How does a binder hold a site made of a helix face and neighboring strand and loop segments, where tyrosine rings and small nonpolar side chains lie among polar groups? It has to cover the greasy surfaces while leaving hydroxyls, charges and backbone atoms with hydrogen-bond partners. That is the problem posed to a nanobody by this DUF4160 domain-containing protein from Cytophagales.

The target sequence, possibly one domain of the protein: MPRVLTIQGYIFYFFAADCAERAHMHVKKGDASGKLWIKPDIAVFYLKGFKQKEKRQLLKLAEENIAQLTEYWDAYCNN

The starting nanobody: QVQLAESGGGLVQPGGSLRLSCSASGGTSSIGIMGWYRQAPGKQRELVASILVIGSGATNYADSVKGRFTISRDNVEKRVYLEMNNLKPEDTAVYYCNALGGGREYWGQGTQVTVSS

In silico complex, binder last:
């Protein structure tokens, strides 16, 4: 399970088999988990177990780090 | 088929340093990400560090090793390195090289790092 970024307790990652899907990142913190589409723009697929403040925080972090998230996806799936 | 070979593990005293090396061979043109994971007895394998071996060269580190470990790359020789400084007993583990690309994941055989008085 490749981990792309760990920041403020949020872990952004993808699964090895994910390349057939639209570009995305899974995110987790503790028991909370979710999935974000990252192309063409960041969009929530689902978020489970996050508080409303945590949802805003993780989306802000994904936006701030979108270049690294996209670069890792492309280096794995599209290289 | 990509093959990964680790070297540089060993026994070192607390506060010491080691440098791990991983070479990739075989069909390596699709490899875009390389890194190091570790597994201590009774624990799950955890990411230590990763680096893009294409593009920007962006790196990612586990919080427990930031400031002490440095990952670097040599794309001409198809190698990555982990420079480990200020080693602590809790760094004792088997360290595995990892490579990702073309939708595939590859692992080395592992090299033992033991930090003990």

All structures and outcomes here are computed predictions, plausible but never checked by measurement. Numbering runs sequentially along each chain and follows no antibody scheme. Target residues are labelled as such; all others belong to the nanobody's framework or its binding loops, CDR1 to CDR3. Each trial mutates the incumbent, the best design so far, and is compared with it.

What does Leu100Ile+Gly102Trp do in CDR3? Leu100 rests against target Pro2 and Tyr76, and Gly102 shares a backbone hydrogen bond with that tyrosine.

Result: The pair is predicted to impair binding greatly and is discarded. No reliable bound arrangement emerges, so contacts cannot show which mutation is responsible.

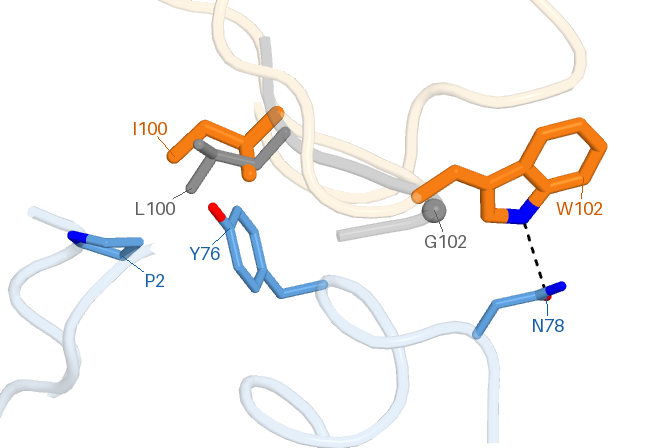
Leu100Ile+Gly102Trp near target Pro2, Tyr76 and Asn78, with old side chains gray, new ones orange and target residues blue. Here and below, any dashes link polar atoms that lie close in one sampled model; the text counts only contacts that most of the models share.

What about Ile51Tyr+Gly102Val? Ile51 in CDR2 only grazes target Tyr72, while Gly102 bonds to the backbone of target Tyr76.

Result: This is computed to be unfavorable, and the starting design stays. The nanobody cannot be placed with confidence; added bulk at either position could be the cause.

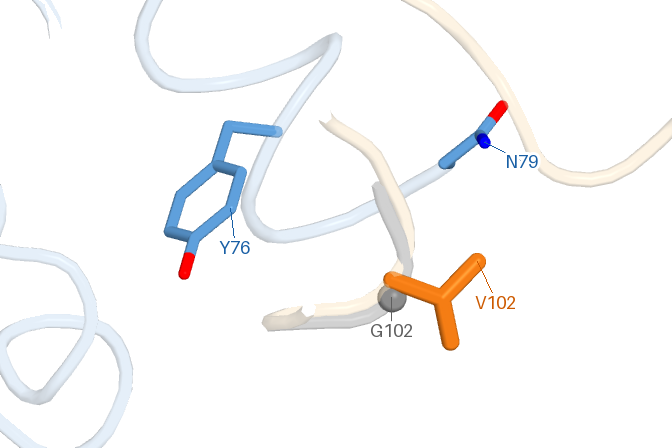
Gly102Val beside target Tyr76 and Asn79.

How does Thr59Ser+Gly103Arg fare? Thr59 in CDR2 brushes target Gln68 and Tyr72, and Gly103 in CDR3 hydrogen-bonds through its backbone to target Tyr76.

Result: Binding is predicted to improve, making this the incumbent. Arg103 keeps the backbone bonds, lies against target Cys19 and Cys77, and bonds to the latter's backbone. The Ser59 backbone bonds to target Gln68, and other hydrogen bonds rearrange. Arginine's reach plausibly extends the interface, though neither mutation is tested alone.

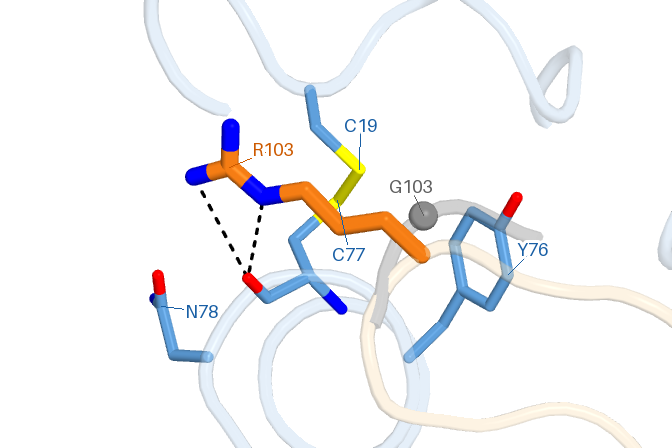
Gly103Arg with target Cys19, Tyr76, Cys77 and Asn78.

What follows from Ile51Met+Arg104Met? Ile51 has only marginal contact with target Tyr72, as does Arg104 of CDR3 with target Tyr76.

Result: The pair is predicted to be neutral and is not kept. The Met51 backbone bonds to target Tyr72 and framework Tyr37 to the backbone of target Met1, while Met104 stays peripheral. Extra hydrogen bonds evidently need not bring a net gain.

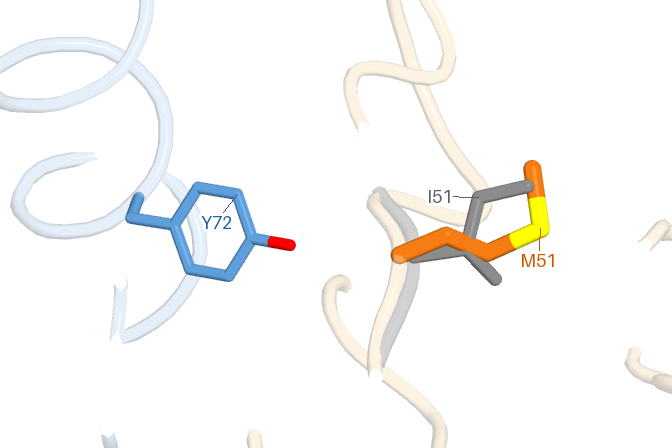
Ile51Met beside target Tyr72.

What happens with Ser50Ile+Arg104Met? Ser50 in CDR2 hydrogen-bonds to target Tyr72 through side chain and backbone, and Arg104 skims target Tyr76.

Result: This is computed to be favorable, and both mutations are carried forward. Ile50 trades those bonds for packing against target Pro2 and Tyr72, while Met104 remains marginal. Ile33, Tyr37 and Leu52 gain contacts with target Tyr76, Met1 and Tyr72, respectively, and Ser59 loses its bond. The proline and aromatic rings probably suit a nonpolar neighbor, although Met104 may contribute.

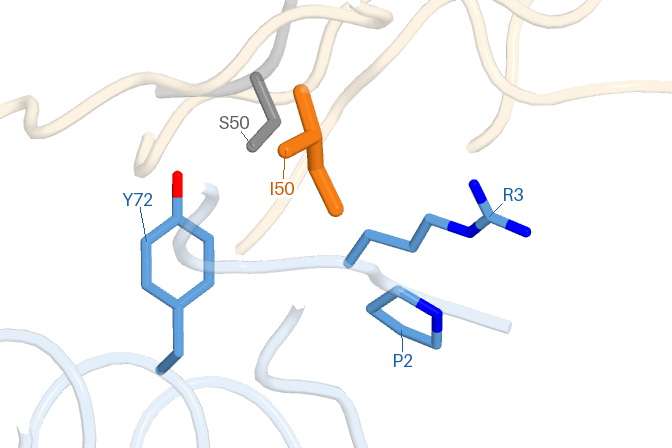
Ser50Ile with target Pro2, Arg3 and Tyr72.

How does the interface respond to Ala58Asn+Gly102Arg? Ala58 in CDR2 sits against target Gln68 and bonds through its backbone to target Tyr72; Gly102 pairs with the backbone of target Tyr76.

Result: The combination is predicted to be strongly deleterious and is dropped. Asn58 adds hydrogen bonds to target Gln68 and Tyr72, and Arg102 to the backbone of target Asn79. However, Ile33, Leu52 and framework Asn60 lose contacts, suggesting that the larger residues disturb the surrounding fit.

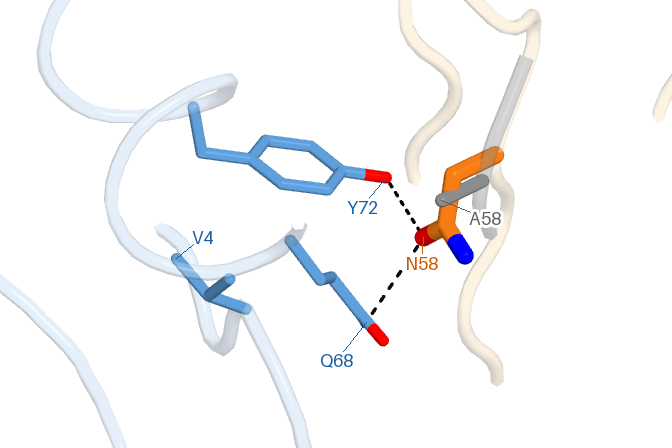
Ala58Asn with target Val4, Gln68 and Tyr72.

What does Ile33Tyr+Arg103Met bring? Ile33 in CDR1 nestles against target Tyr72, Ala75 and Tyr76, while Arg103 engages target Cys19, Tyr76 and Cys77.

Result: Binding is predicted to be severely impaired, so the incumbent stands. No dependable complex is obtained. Tyrosine may crowd the helix, and methionine lacks arginine's hydrogen-bond donors, but their effects cannot be separated.

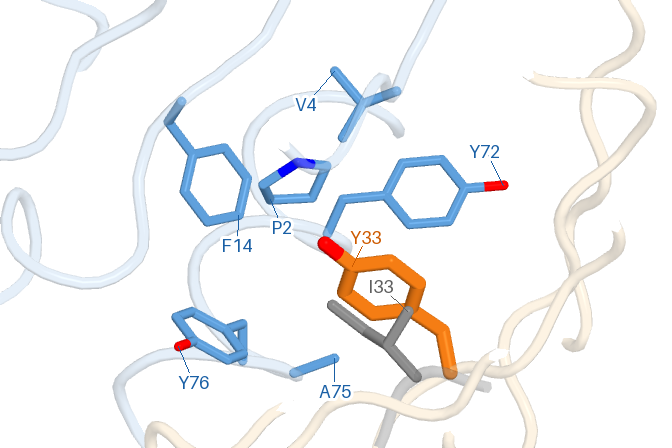
Ile33Tyr among target Pro2, Val4, Phe14, Tyr72, Ala75 and Tyr76.

What is the effect of Gly101Met? This CDR3 glycine makes only glancing contact with target Ala75 and Tyr76.

Result: The mutation is computed to be highly unfavorable and is rejected. Met101 finds no lasting partner, Gly102 and Arg103 lose their backbone pairing with target Tyr76, and Tyr37 releases target Met1. Glycine probably permits the loop shape that aligns its neighbors.

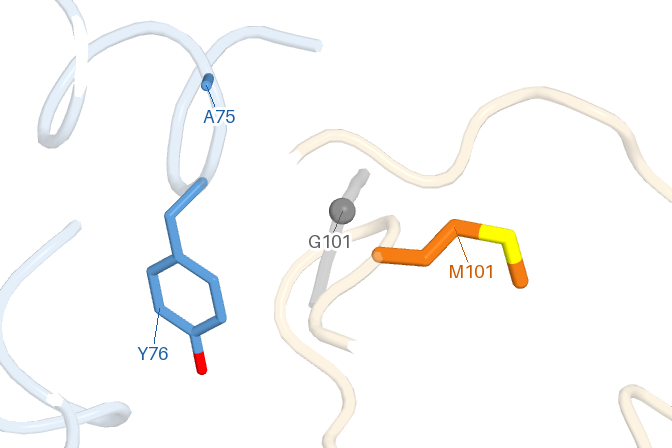
Gly101Met near target Ala75 and Tyr76.

How does Ile31Ser turn out? Ile31 in CDR1 scarcely reaches target Asn79.

Result: It is predicted to impair binding greatly and is set aside. Ser31 has the same faint contact, so the interface offers no explanation. A large nonpolar side chain may support CDR1 itself.

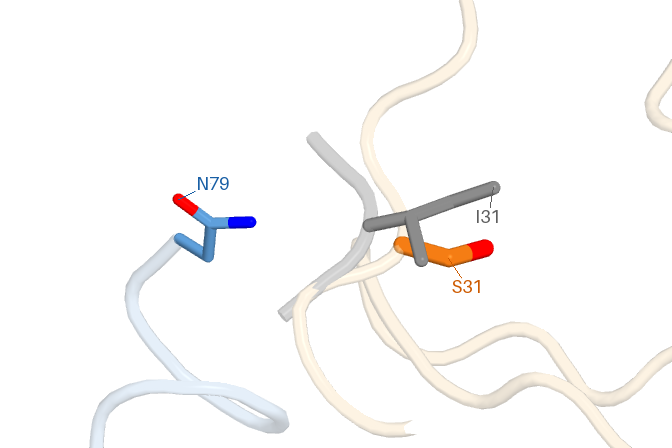
Ile31Ser beside target Asn79.

What comes of Ser59Thr+Met104Thr? Ser59 lightly touches target Gln68 and Tyr72, and Met104 grazes target Tyr76.

Result: The pair is predicted to be strongly deleterious, leaving the incumbent in place. Both threonines remain marginal, but Ile33 loses its packing against target Tyr76 and Leu52 its backbone bond to target Tyr72. Threonine branches close to the backbone and might shift either loop.

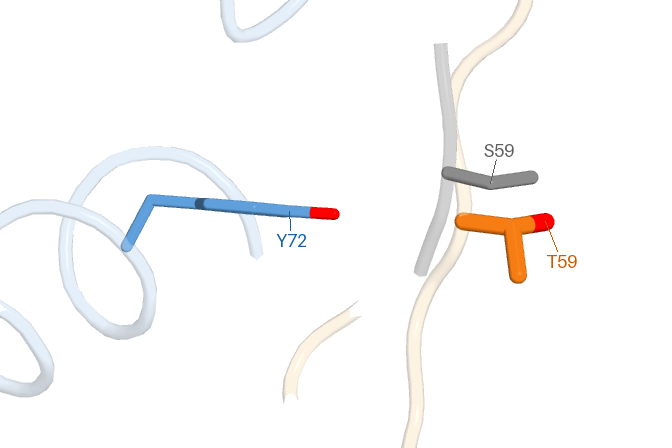
Ser59Thr near target Tyr72.

And Gly32Arg? This CDR1 glycine lies just within reach of target Ala75 and Asn79.

Result: The change is computed to be very unfavorable and is not adopted. Arg32 presses against both residues, and Glu105 bonds to the backbone of target Met1. Yet Ser30, Leu52 and Asn60 lose hydrogen bonds to target Asn79, Tyr72 and Arg3, respectively. Making room for arginine seems to displace existing contacts.

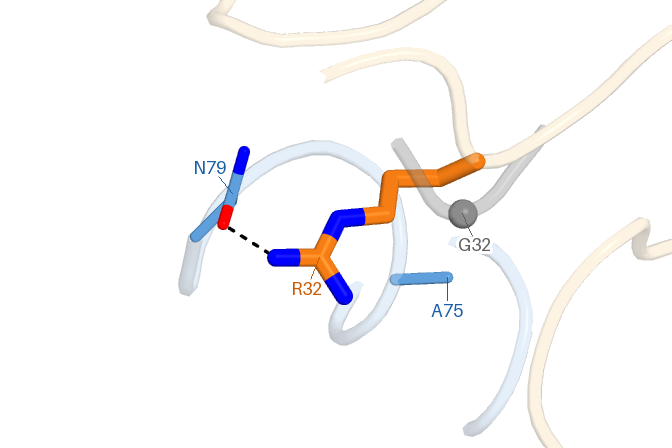
Gly32Arg with target Ala75 and Asn79.

What does Ile51Met do on its own? Ile51, now next to Ile50, still only brushes target Tyr72.

Result: It is predicted to be beneficial and joins the incumbent. Met51 touches the tyrosine just as lightly, so contacts do not explain the gain. Since it was computed to be neutral in the earlier pairing with Arg104Met, its effect may depend on the surrounding sequence.

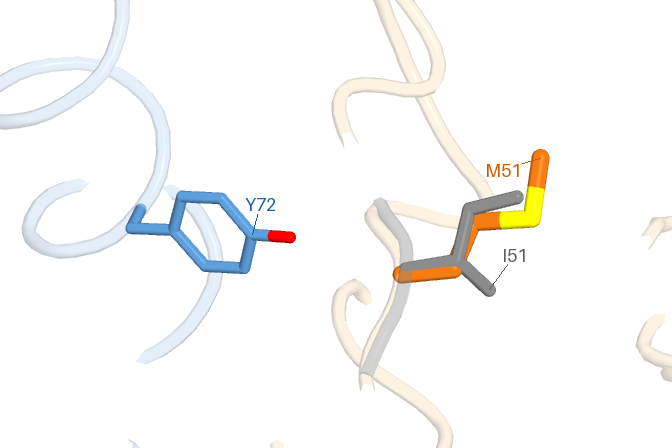
Ile51Met next to target Tyr72.

How does Met104Leu compare? Met104 sits at the edge of the interface, skimming target Tyr76.

Result: The swap is predicted to be neutral, and methionine stays. Leu104 is equally peripheral, which may be why a similar nonpolar side chain serves as well.

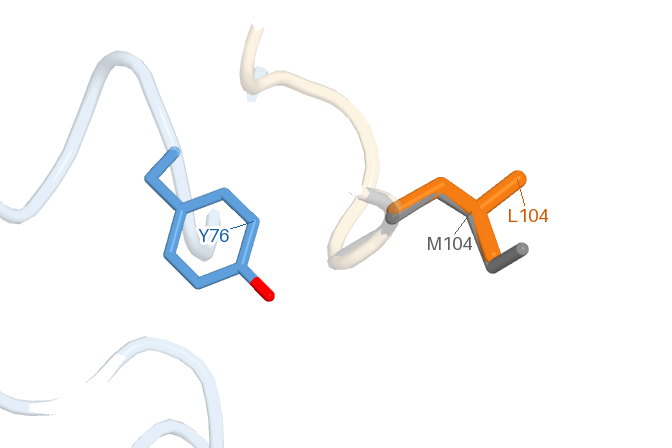
Met104Leu beside target Tyr76.

What happens with Gly102Leu alone? Gly102 meets target Tyr76 backbone to backbone.

Result: Binding is predicted to be greatly impaired, and glycine is retained. Leu102 preserves the bond and adds packing against target Asn79, while the Ile50 backbone bonds to target Tyr72. These contacts do not account for the loss; a side chain here may strain the loop, consistent with the earlier replacements.

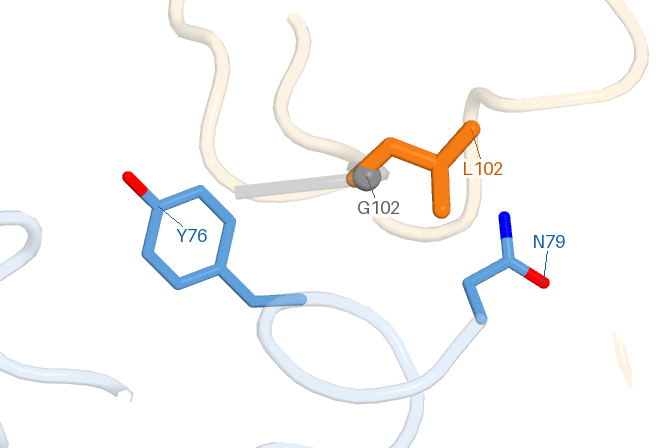
Gly102Leu with target Tyr76 and Asn79.

What about Leu52Thr+Gly102Asp? Leu52 in CDR2 lies across target Glu71 and Tyr72, and Gly102 has its backbone bond to target Tyr76.

Result: This is computed to be strongly unfavorable and is discarded. Thr52 keeps the packing and bonds to target Glu71, and nearby CDR2 residues gain contacts. Asp102 holds its bond, but Arg103 loses its backbone pairing with target Tyr76 and its hold on target Cys77. A distorted CDR3 is a plausible cause, though Thr52 may share the blame.

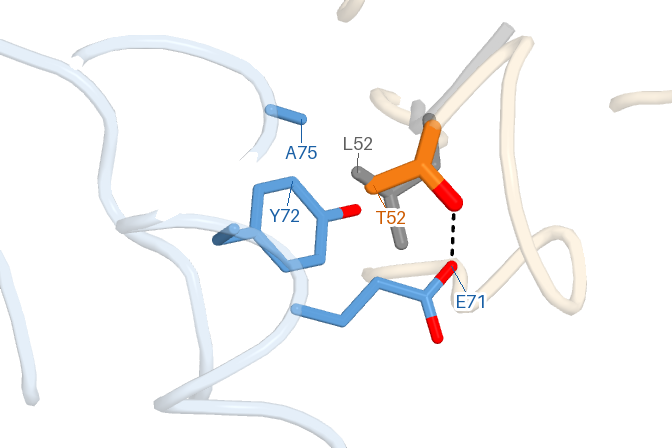
Leu52Thr with target Glu71, Tyr72 and Ala75.

What is the outcome of Ile31Leu? Ile31 still makes only slight contact with target Asn79.

Result: Predicted binding is essentially unchanged, and isoleucine stays. Leu31 is just as remote from the target. Set beside the serine trial, this suggests that nonpolar bulk matters here.

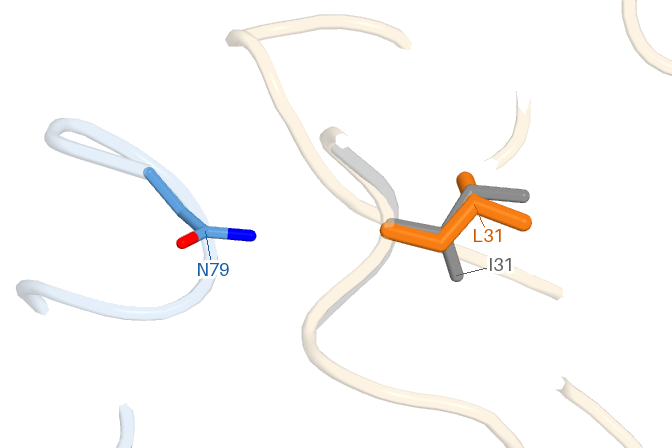
Ile31Leu beside target Asn79.

How does Ile54Met+Gly55Ala affect CDR2? Ile54 leans on target Ala75, and Gly55 hardly meets target Glu71.

Result: The pair is predicted to be highly deleterious and is dropped. Met54 extends its packing to target Asn79 and Ala55 settles against target Glu71, but Ser56 loses its backbone bond to that glutamate. The added packing may come at the expense of the loop's shape.

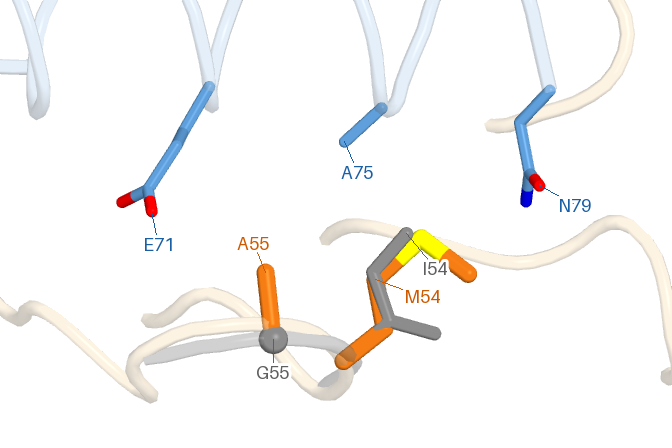
Ile54Met+Gly55Ala with target Glu71, Ala75 and Asn79.

What does Ile31Val+Gly32Ser do in CDR1? Both original residues graze target Asn79, and Gly32 also brushes target Ala75.

Result: The combination is computed to be very unfavorable, so the incumbent remains. Val31 has no persistent target contact, while Ser32 packs against target Ala75 and bonds to its backbone. Although Lys66 gains a bond to target Thr6, Gly102 and Arg103 lose their backbone pairing with target Tyr76. Either mutation may unsettle CDR3 indirectly.

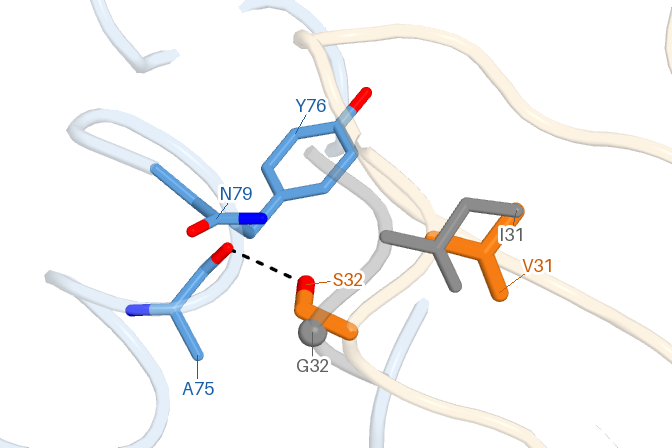
Ile31Val+Gly32Ser with target Ala75, Tyr76 and Asn79.

The best design overall carries Ser50Ile+Ile51Met+Thr59Ser+Gly103Arg+Arg104Met. It is predicted to bind far better than the start, and its interface is modelled with confidence.

Its sequence: QVQLAESGGGLVQPGGSLRLSCSASGGTSSIGIMGWYRQAPGKQRELVAIMLVIGSGASNYADSVKGRFTISRDNVEKRVYLEMNNLKPEDTAVYYCNALGGRMEYWGQGTQVTVSS

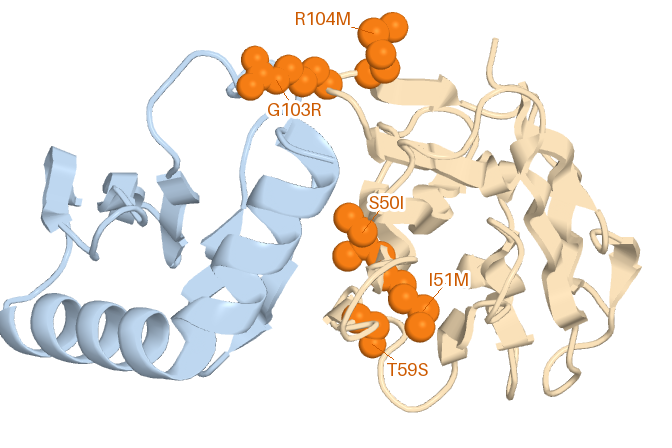
The whole final complex, with the target pale blue, the nanobody pale orange and side chains that differ from the start as orange spheres.

What, then, does this target want from a binder? The predictions favor aliphatic side chains at Ile33, Ile50, Leu52, Ile54 and Leu100, which together cover target Pro2, Tyr72, Ala75 and Tyr76. Polar partners surround that patch: Ser56 for target Glu71, Asn60 for target Arg3 and Thr6, Tyr37 for target Met1, and the Ser30 backbone for target Asn79. Gly102 and Arg103 pair with the backbone of target Tyr76, while the long arginine side chain reaches target Cys19 and Cys77. At the margins, the favored designs have methionine at 51, serine at 59, isoleucine or leucine at 31, and methionine or leucine at 104.

The predictions disfavor serine at 31 and the replacements tried for Gly32, Gly101 and Gly102. Tyrosine at 33 and alanine at 55 are also suspect, though seen only in pairs. Above all, they favor preserving loop shape and the backbone pairing with target Tyr76 over simply adding contacts.